Tuning an antibody against FtsQ/DivIB

The target was FtsQ/DivIB, a cell division protein from Acidithiobacillus, or possibly one domain of it. Its site brought together a helical surface, a stretch of beta strands and nearby loops. The binder was an antibody Fv. Every structure and binding outcome here was predicted by a computer model, and none was measured in an assay.

Target sequence: RSGQTRLTVNIKPYTPVARWLGGAGQMVDAQGKVFSVPPAQVPNGLPNLAGPADSGSQLLAQLAKFNSIVAPLGLKVVSLQEDQRGGWRCILNNQVRLLLGSEDVIPALKRWVAIAPQVKEYLVAGATMDLRYTNGFAVAMPSATTVNSQ

Starting design: VH: EVQLVESGGGVVQPGGSLRLSCAASGFTFKINLMHWVRQAPGKGLEWVSVIIGSGGLTYYADSVKGRFSISRDDSKNSLYLQMNSLRTEDTALYYCAKPTPYRDGERTFFPFTLGVWGQGTTVTVSS VL: QSVLTQPPSASGTPGQRVTISCSGSSSKIGRVAINWYQQLPGTAPKLLIYSDNNRPSGVPDRFSGSKSGTSASLAISGLQSEDEADYYCAALDNDFGIVFGGGTKLTVL

Backbone model:
């Protein structure tokens, strides 16, 4: 019985924390590394990230900041995007869209959170909140055609 | 028609107290930020305070912090300013004011800027 | 502790174009939206320009705003006698507070 051979394999699997919207089956791990899985193996319920190449860790950091700021409203970010010009936009779990732009993004989000309860009747699925103004925000409601087709 | 009507101004001695009211009509009061702005005789505009919601966030100018208290009663469409420990430099015309939404094409803009003003109520602090 | 500086007075004759400047004590004015208010004698202030260069409904197009770098400007073209008023620039502070400039008294000669 002393002749038994054991082979120990140390496997360090990637643990996805978000989807990467750069291609089918792309995922992001906790370190911000993009990796691929077969499309049938993509988990449900992860947030979506999109941004410039090699920006996964920056997107995760921003996701965490946005989540902490909107959490007092019982909200979380389900999609976060940075464009090539550094412009930010996101979708919340109530399907409200936020356009945040590239300058003073965190202050703009904090101001919106402070007044969001006062405009809660405008926080409907498909509404867009344009926060790229320092002195207010714009609201675009869902299309009337979309409402009538329901 | 949107209207803001201030009241409660008067003459008080230094160290006294006064409560201003602003009666609002013609809009949904409870969803609006409400501000107080004052103007001393012959001087410019000075922002005093804002209230964002009933029992919610309030902010004050440094010159009045700790002495003034802004409040609102959404059931009465009314804004209040409780002024304590009054000083001669608090002598001014006190306006209530609010942002007003604008159409911007197919969108509605909710500014933080003051689009609607009342006519003001005069506070005089003198011995 | 933002400070907005305006000239204390300005003047022009009917039909002229007049500009009123607004500058910050720091280089931050280029990054904040500037609003303009008109106060006619004996009346409450009226919002004239918001977000640097936008007119609310009912404000004539002869009023215009602009901003570059560290300075903002209100321009009044086709000056009329009823434009005689005090003009204030304003900016939102860090929270919901408002900083007003010292005001410019416009005289129409």

Numbering runs sequentially along each chain, without an antibody numbering scheme. Binder residues are labelled heavy or light, and all others are the target's.

At the start, heavy CDR3 lay along the target strand containing Phe137 and Val139 and made backbone hydrogen bonds to it. Each trial added a mutation to the best design so far, called the parent, and was judged against that design.

In trial 1, with phenylalanine in place of heavy Ile52, predicted binding fell. The isoleucine in CDR2 had packed against Ile115 on the target's helical surface. The ring kept that contact and also reached Ala114, so touching more of the target was not enough. The contacts left the decline unexplained, and the isoleucine stayed.

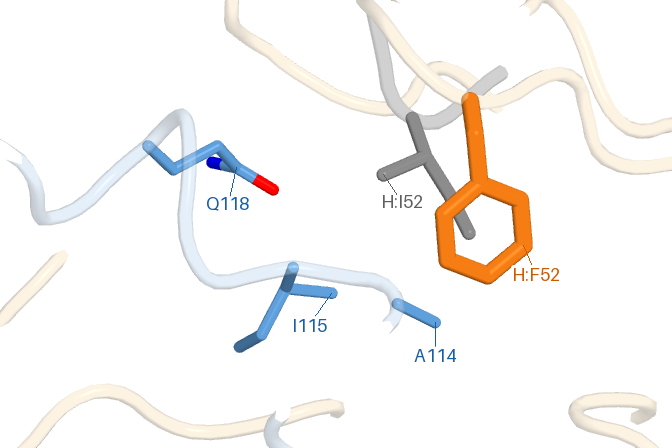
Phenylalanine (orange) in place of heavy Ile52 (gray), with target Ala114, Ile115 and Gln118 in blue. Each close-up shows one of several predicted models, with close polar atoms joined by dashes; the description keeps to bonds found in a majority of the models.

In trial 2, proline in place of light Phe96 pushed modelled binding downward. The phenylalanine had reached from light CDR3 across Arg111, Ala114 and Ile115, while proline only grazed Arg111. This largely nonpolar patch probably needed a broad side chain to cover it, although proline may also have constrained the loop.

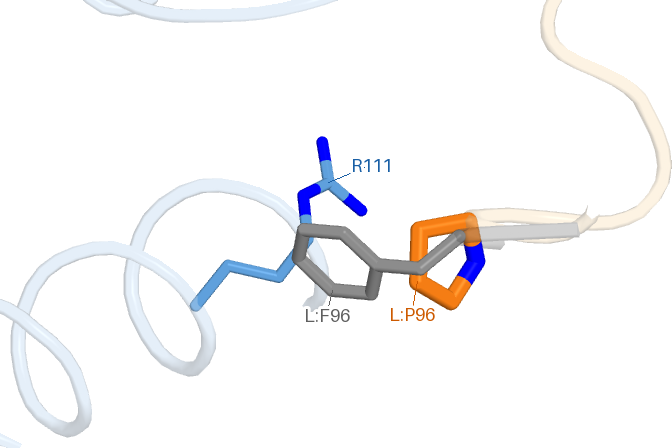
Proline in place of light Phe96 near target Arg111, with the old binder overlaid on the new pose.

Trial 3, with alanine in place of heavy Gly115, gave a stronger predicted hit than the parent. Neither residue made a lasting contact with the target. Alanine allows fewer backbone shapes than glycine and may have steadied this end of CDR3, but the contacts offered no explanation. The mutation was carried forward.

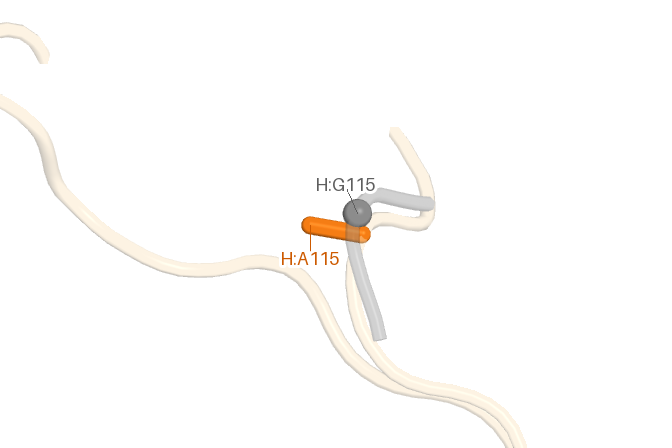
Alanine in place of heavy Gly115, with no target residue close enough to draw.

With alanine in place of heavy Pro101 in trial 4, computed binding dropped. Here too, neither residue touched the target consistently. The proline's ring may have helped hold CDR3 in shape, and it was retained.

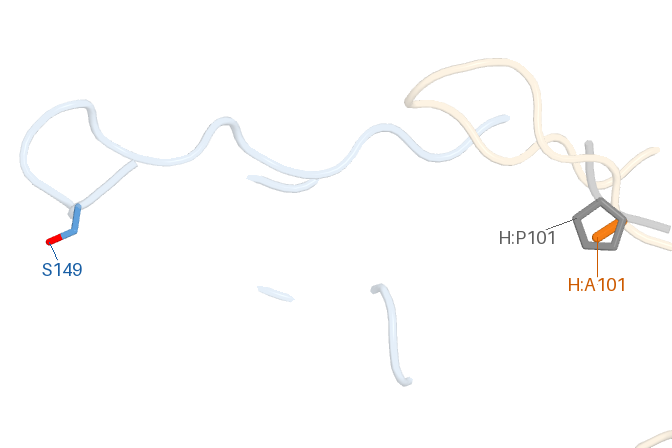
Alanine in place of heavy Pro101, shown with target Ser149.

In trial 5, lysine in place of heavy Ile31 moved predicted binding upward. In the parent, this CDR1 isoleucine only brushed Gln118. The lysine formed a salt bridge with Glu121, so a long, positively charged side chain seemed better suited to this polar part of the helix. This design became the parent.

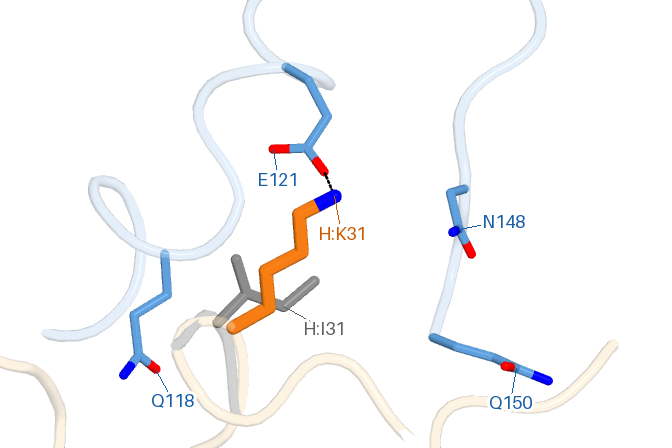
Lysine in place of heavy Ile31, with target Gln118, Glu121, Asn148 and Gln150.

Trial 6 put asparagine in place of heavy Lys30 and produced a predicted hit comparable to the parent. Both residues made only glancing contact with Gln118. Unlike its neighbour, this lysine had no salt bridge to lose, which may be why its charge mattered little. The mutation was not kept.

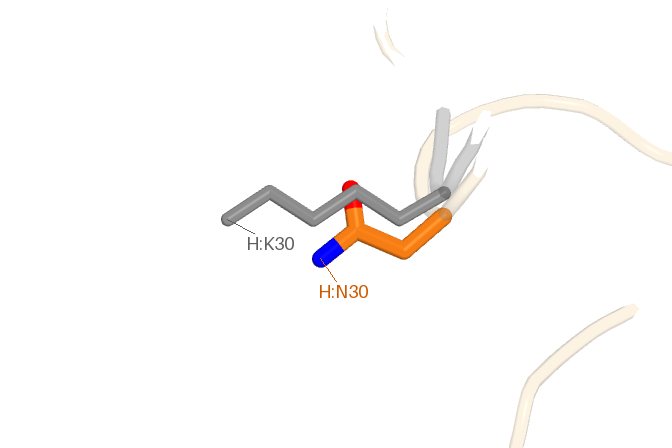
Asparagine in place of heavy Lys30, with no target residue near enough to show.

With glycine in place of light Asn94 in trial 7, modelled binding stayed about level. The CDR3 asparagine had lightly touched Pro107 and Arg111. Glycine still skimmed Arg111, and light Leu92 now packed against that arginine. These shifts brought no clear benefit, so the parent stood.

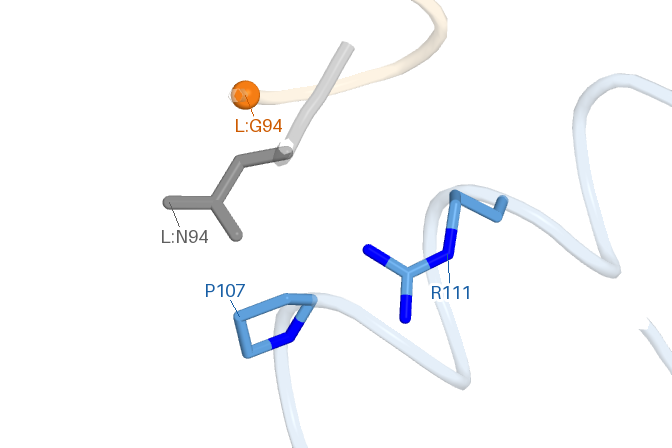
Glycine in place of light Asn94, beside target Pro107 and Arg111.

In trial 8, threonine in place of heavy Pro101 sent predicted binding down. In the current parent the proline rested against Ser149, a contact threonine did not maintain. Farther along the loop, heavy Arg107 lost its packing on Ala138 and Ala140, and heavy Phe109 came away from Asn135. Alanine had also fared worse, in a parent without a steady Ser149 contact, so a role for proline in shaping the loop fitted both results best.

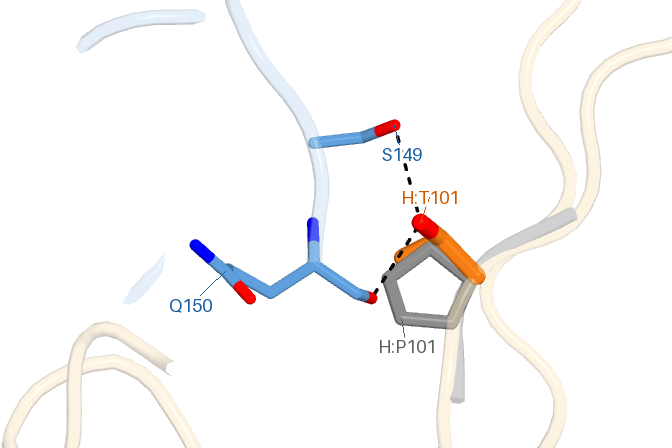
Threonine in place of heavy Pro101, with target Ser149 and Gln150.

Trial 9, with arginine in place of heavy Pro111, yielded a weaker predicted hit than the parent. Either residue just skirted Asn135 and Gly136, and the losses appeared nearby. Heavy Phe109 stopped packing on those same residues, and heavy Arg107 left Ala138. This proline probably served to position its CDR3 neighbours.

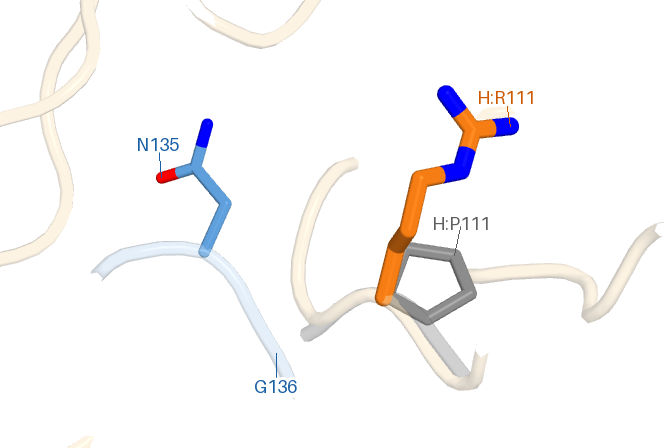
Arginine in place of heavy Pro111, next to target Asn135 and Gly136.

With leucine in place of heavy Phe109 in trial 10, computed binding fell sharply. The ring had spread over Tyr133, Asn135, Gly136, Phe137 and Ala138, whereas leucine held only Ala138. Heavy Arg107 also lost Ala140, and a new backbone hydrogen bond between heavy Lys30 and Gln118 did not compensate. Being hydrophobic was apparently insufficient here. Glycine leaves the neighbouring backbone exposed, and a flat ring can lie on such a surface more closely than a branched chain.

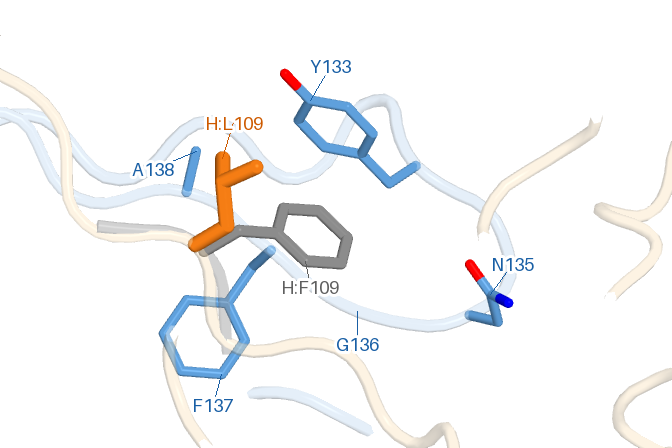
Leucine in place of heavy Phe109, with target Tyr133, Asn135, Gly136, Phe137 and Ala138.

In trial 11, histidine in place of heavy Phe112 drove predicted binding far lower. The phenylalanine had bridged helix and strand, packing on Arg111, Ile115, Asn135, Gly136 and Phe137 while its backbone hydrogen-bonded to that of Asn135. Histidine kept only the packing on Asn135. Heavy Arg107 also shifted, giving up its salt bridge with Asp130, its hydrogen bond to Tyr133 and its contact with Ala138. It instead packed on Tyr122 and Met141 and made a backbone hydrogen bond with Val139. The smaller, more polar ring seemed unable to anchor the loop.

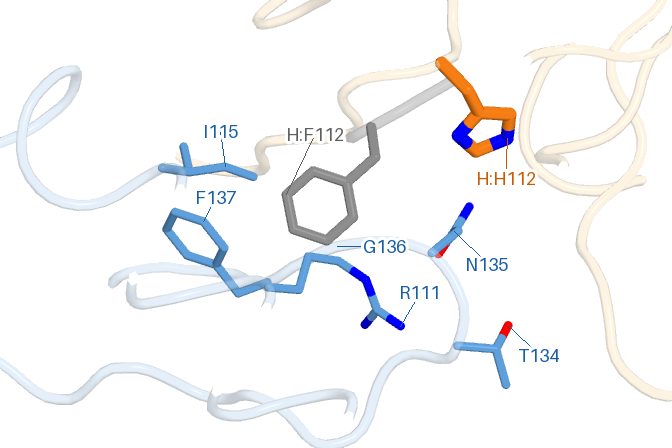
Histidine in place of heavy Phe112, with target Arg111, Ile115 and Thr134 through Phe137.

Trial 12 placed asparagine at heavy Phe112 and gave a weaker predicted hit than the parent. Asparagine had no stable contact with the target, and heavy Arg107 shifted as it had with histidine. Both results suggested that this spot needed a large nonpolar side chain, though the contacts did not show why asparagine cost less. The phenylalanine remained.

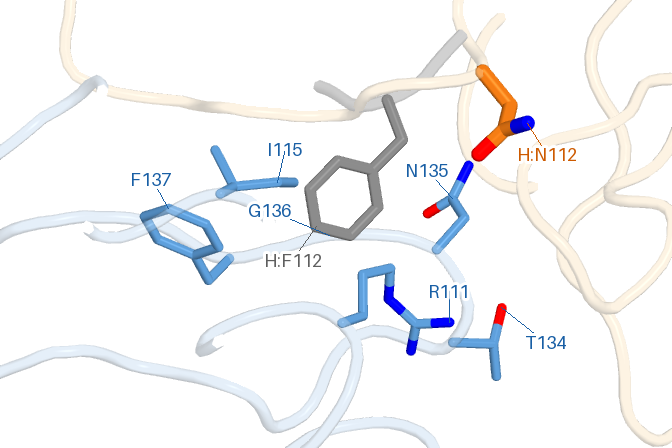
Asparagine in place of heavy Phe112, with target Arg111, Ile115 and Thr134 through Phe137.

With valine in place of light Ser51 in trial 13, modelled binding declined. The CDR2 serine had hydrogen-bonded to Asn135. Valine, which has no hydroxyl, made only faint contact with Tyr133 and Asn135, and heavy Phe109 lost its packing on Asn135 too. That target asparagine appeared to prefer a small polar partner here.

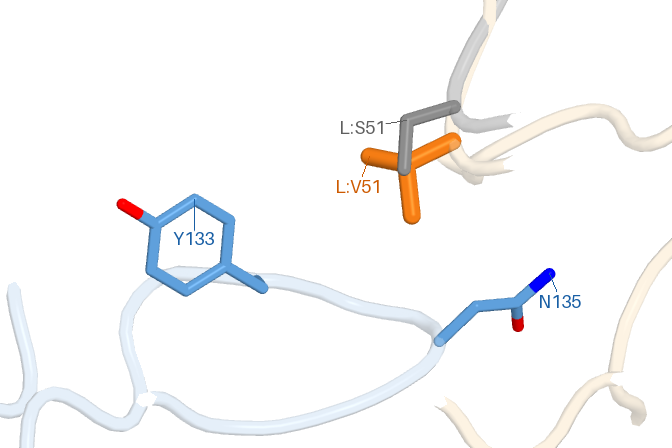
Valine in place of light Ser51, near target Tyr133 and Asn135.

In trial 14, asparagine in place of heavy Gly53 nudged CDR2 into a new parent with higher predicted binding. The glycine had grazed Gln118, and the asparagine grazed both Gln118 and Ala114. Such light contact did not account for the gain, though a subtle change in how CDR2 met the helix might have.

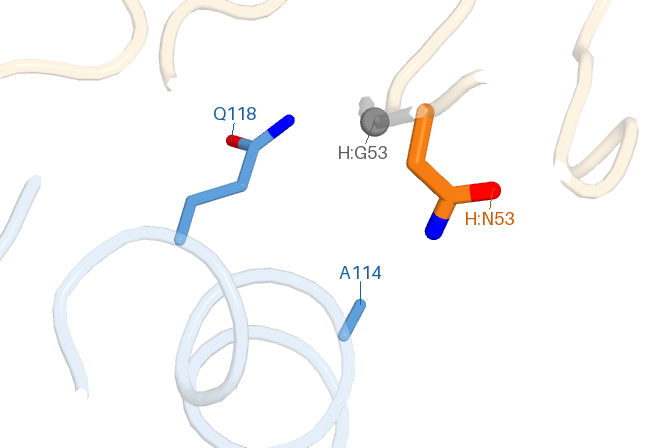
Asparagine in place of heavy Gly53, with target Ala114 and Gln118.

That design was the best overall. It carried alanine in place of heavy Gly115, lysine in place of heavy Ile31 and asparagine in place of heavy Gly53. It was predicted to bind far better than the start, with a confidently modelled interface. In it, heavy Ile52 made a backbone hydrogen bond to Gln118 and heavy Leu57 packed on Ala114.

Final design: VH: EVQLVESGGGVVQPGGSLRLSCAASGFTFKKNLMHWVRQAPGKGLEWVSVIINSGGLTYYADSVKGRFSISRDDSKNSLYLQMNSLRTEDTALYYCAKPTPYRDGERTFFPFTLAVWGQGTTVTVSS VL: QSVLTQPPSASGTPGQRVTISCSGSSSKIGRVAINWYQQLPGTAPKLLIYSDNNRPSGVPDRFSGSKSGTSASLAISGLQSEDEADYYCAALDNDFGIVFGGGTKLTVL

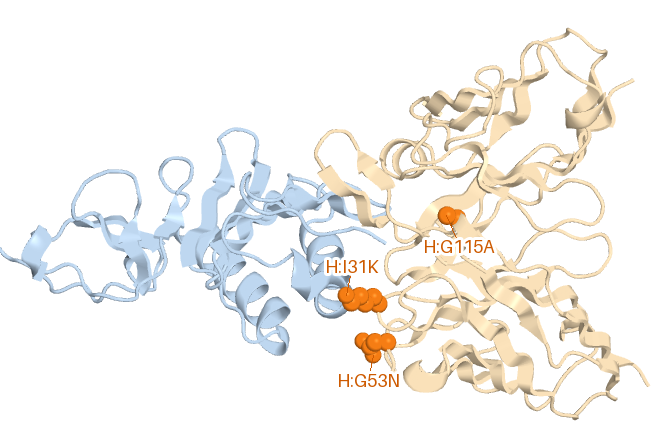
The final complex, with the target pale blue, the binder pale orange and side chains that differ from the start as orange spheres.

Against this target, the predictions favored a heavy CDR3 paired with the target's backbone at Asn135, Phe137 and Val139. They favored large nonpolar rings at heavy Phe109 over the region around Gly136, at heavy Phe112 between strand and helix, and at light Phe96 on the helix. Heavy Phe110 against Tyr122 and heavy Arg107 against Asp130 also carried the interface, though neither was mutated. Around that core, the predictions preferred a positive charge at heavy 31 facing Glu121, a small hydrogen-bonding side chain at light 51 facing Asn135, and alanine and asparagine over the glycines at heavy 115 and 53. The changes they disfavored were shrinking the tested rings or making them polar, putting a ring at heavy Ile52, removing the light Ser51 hydroxyl, and replacing heavy Pro101 or Pro111.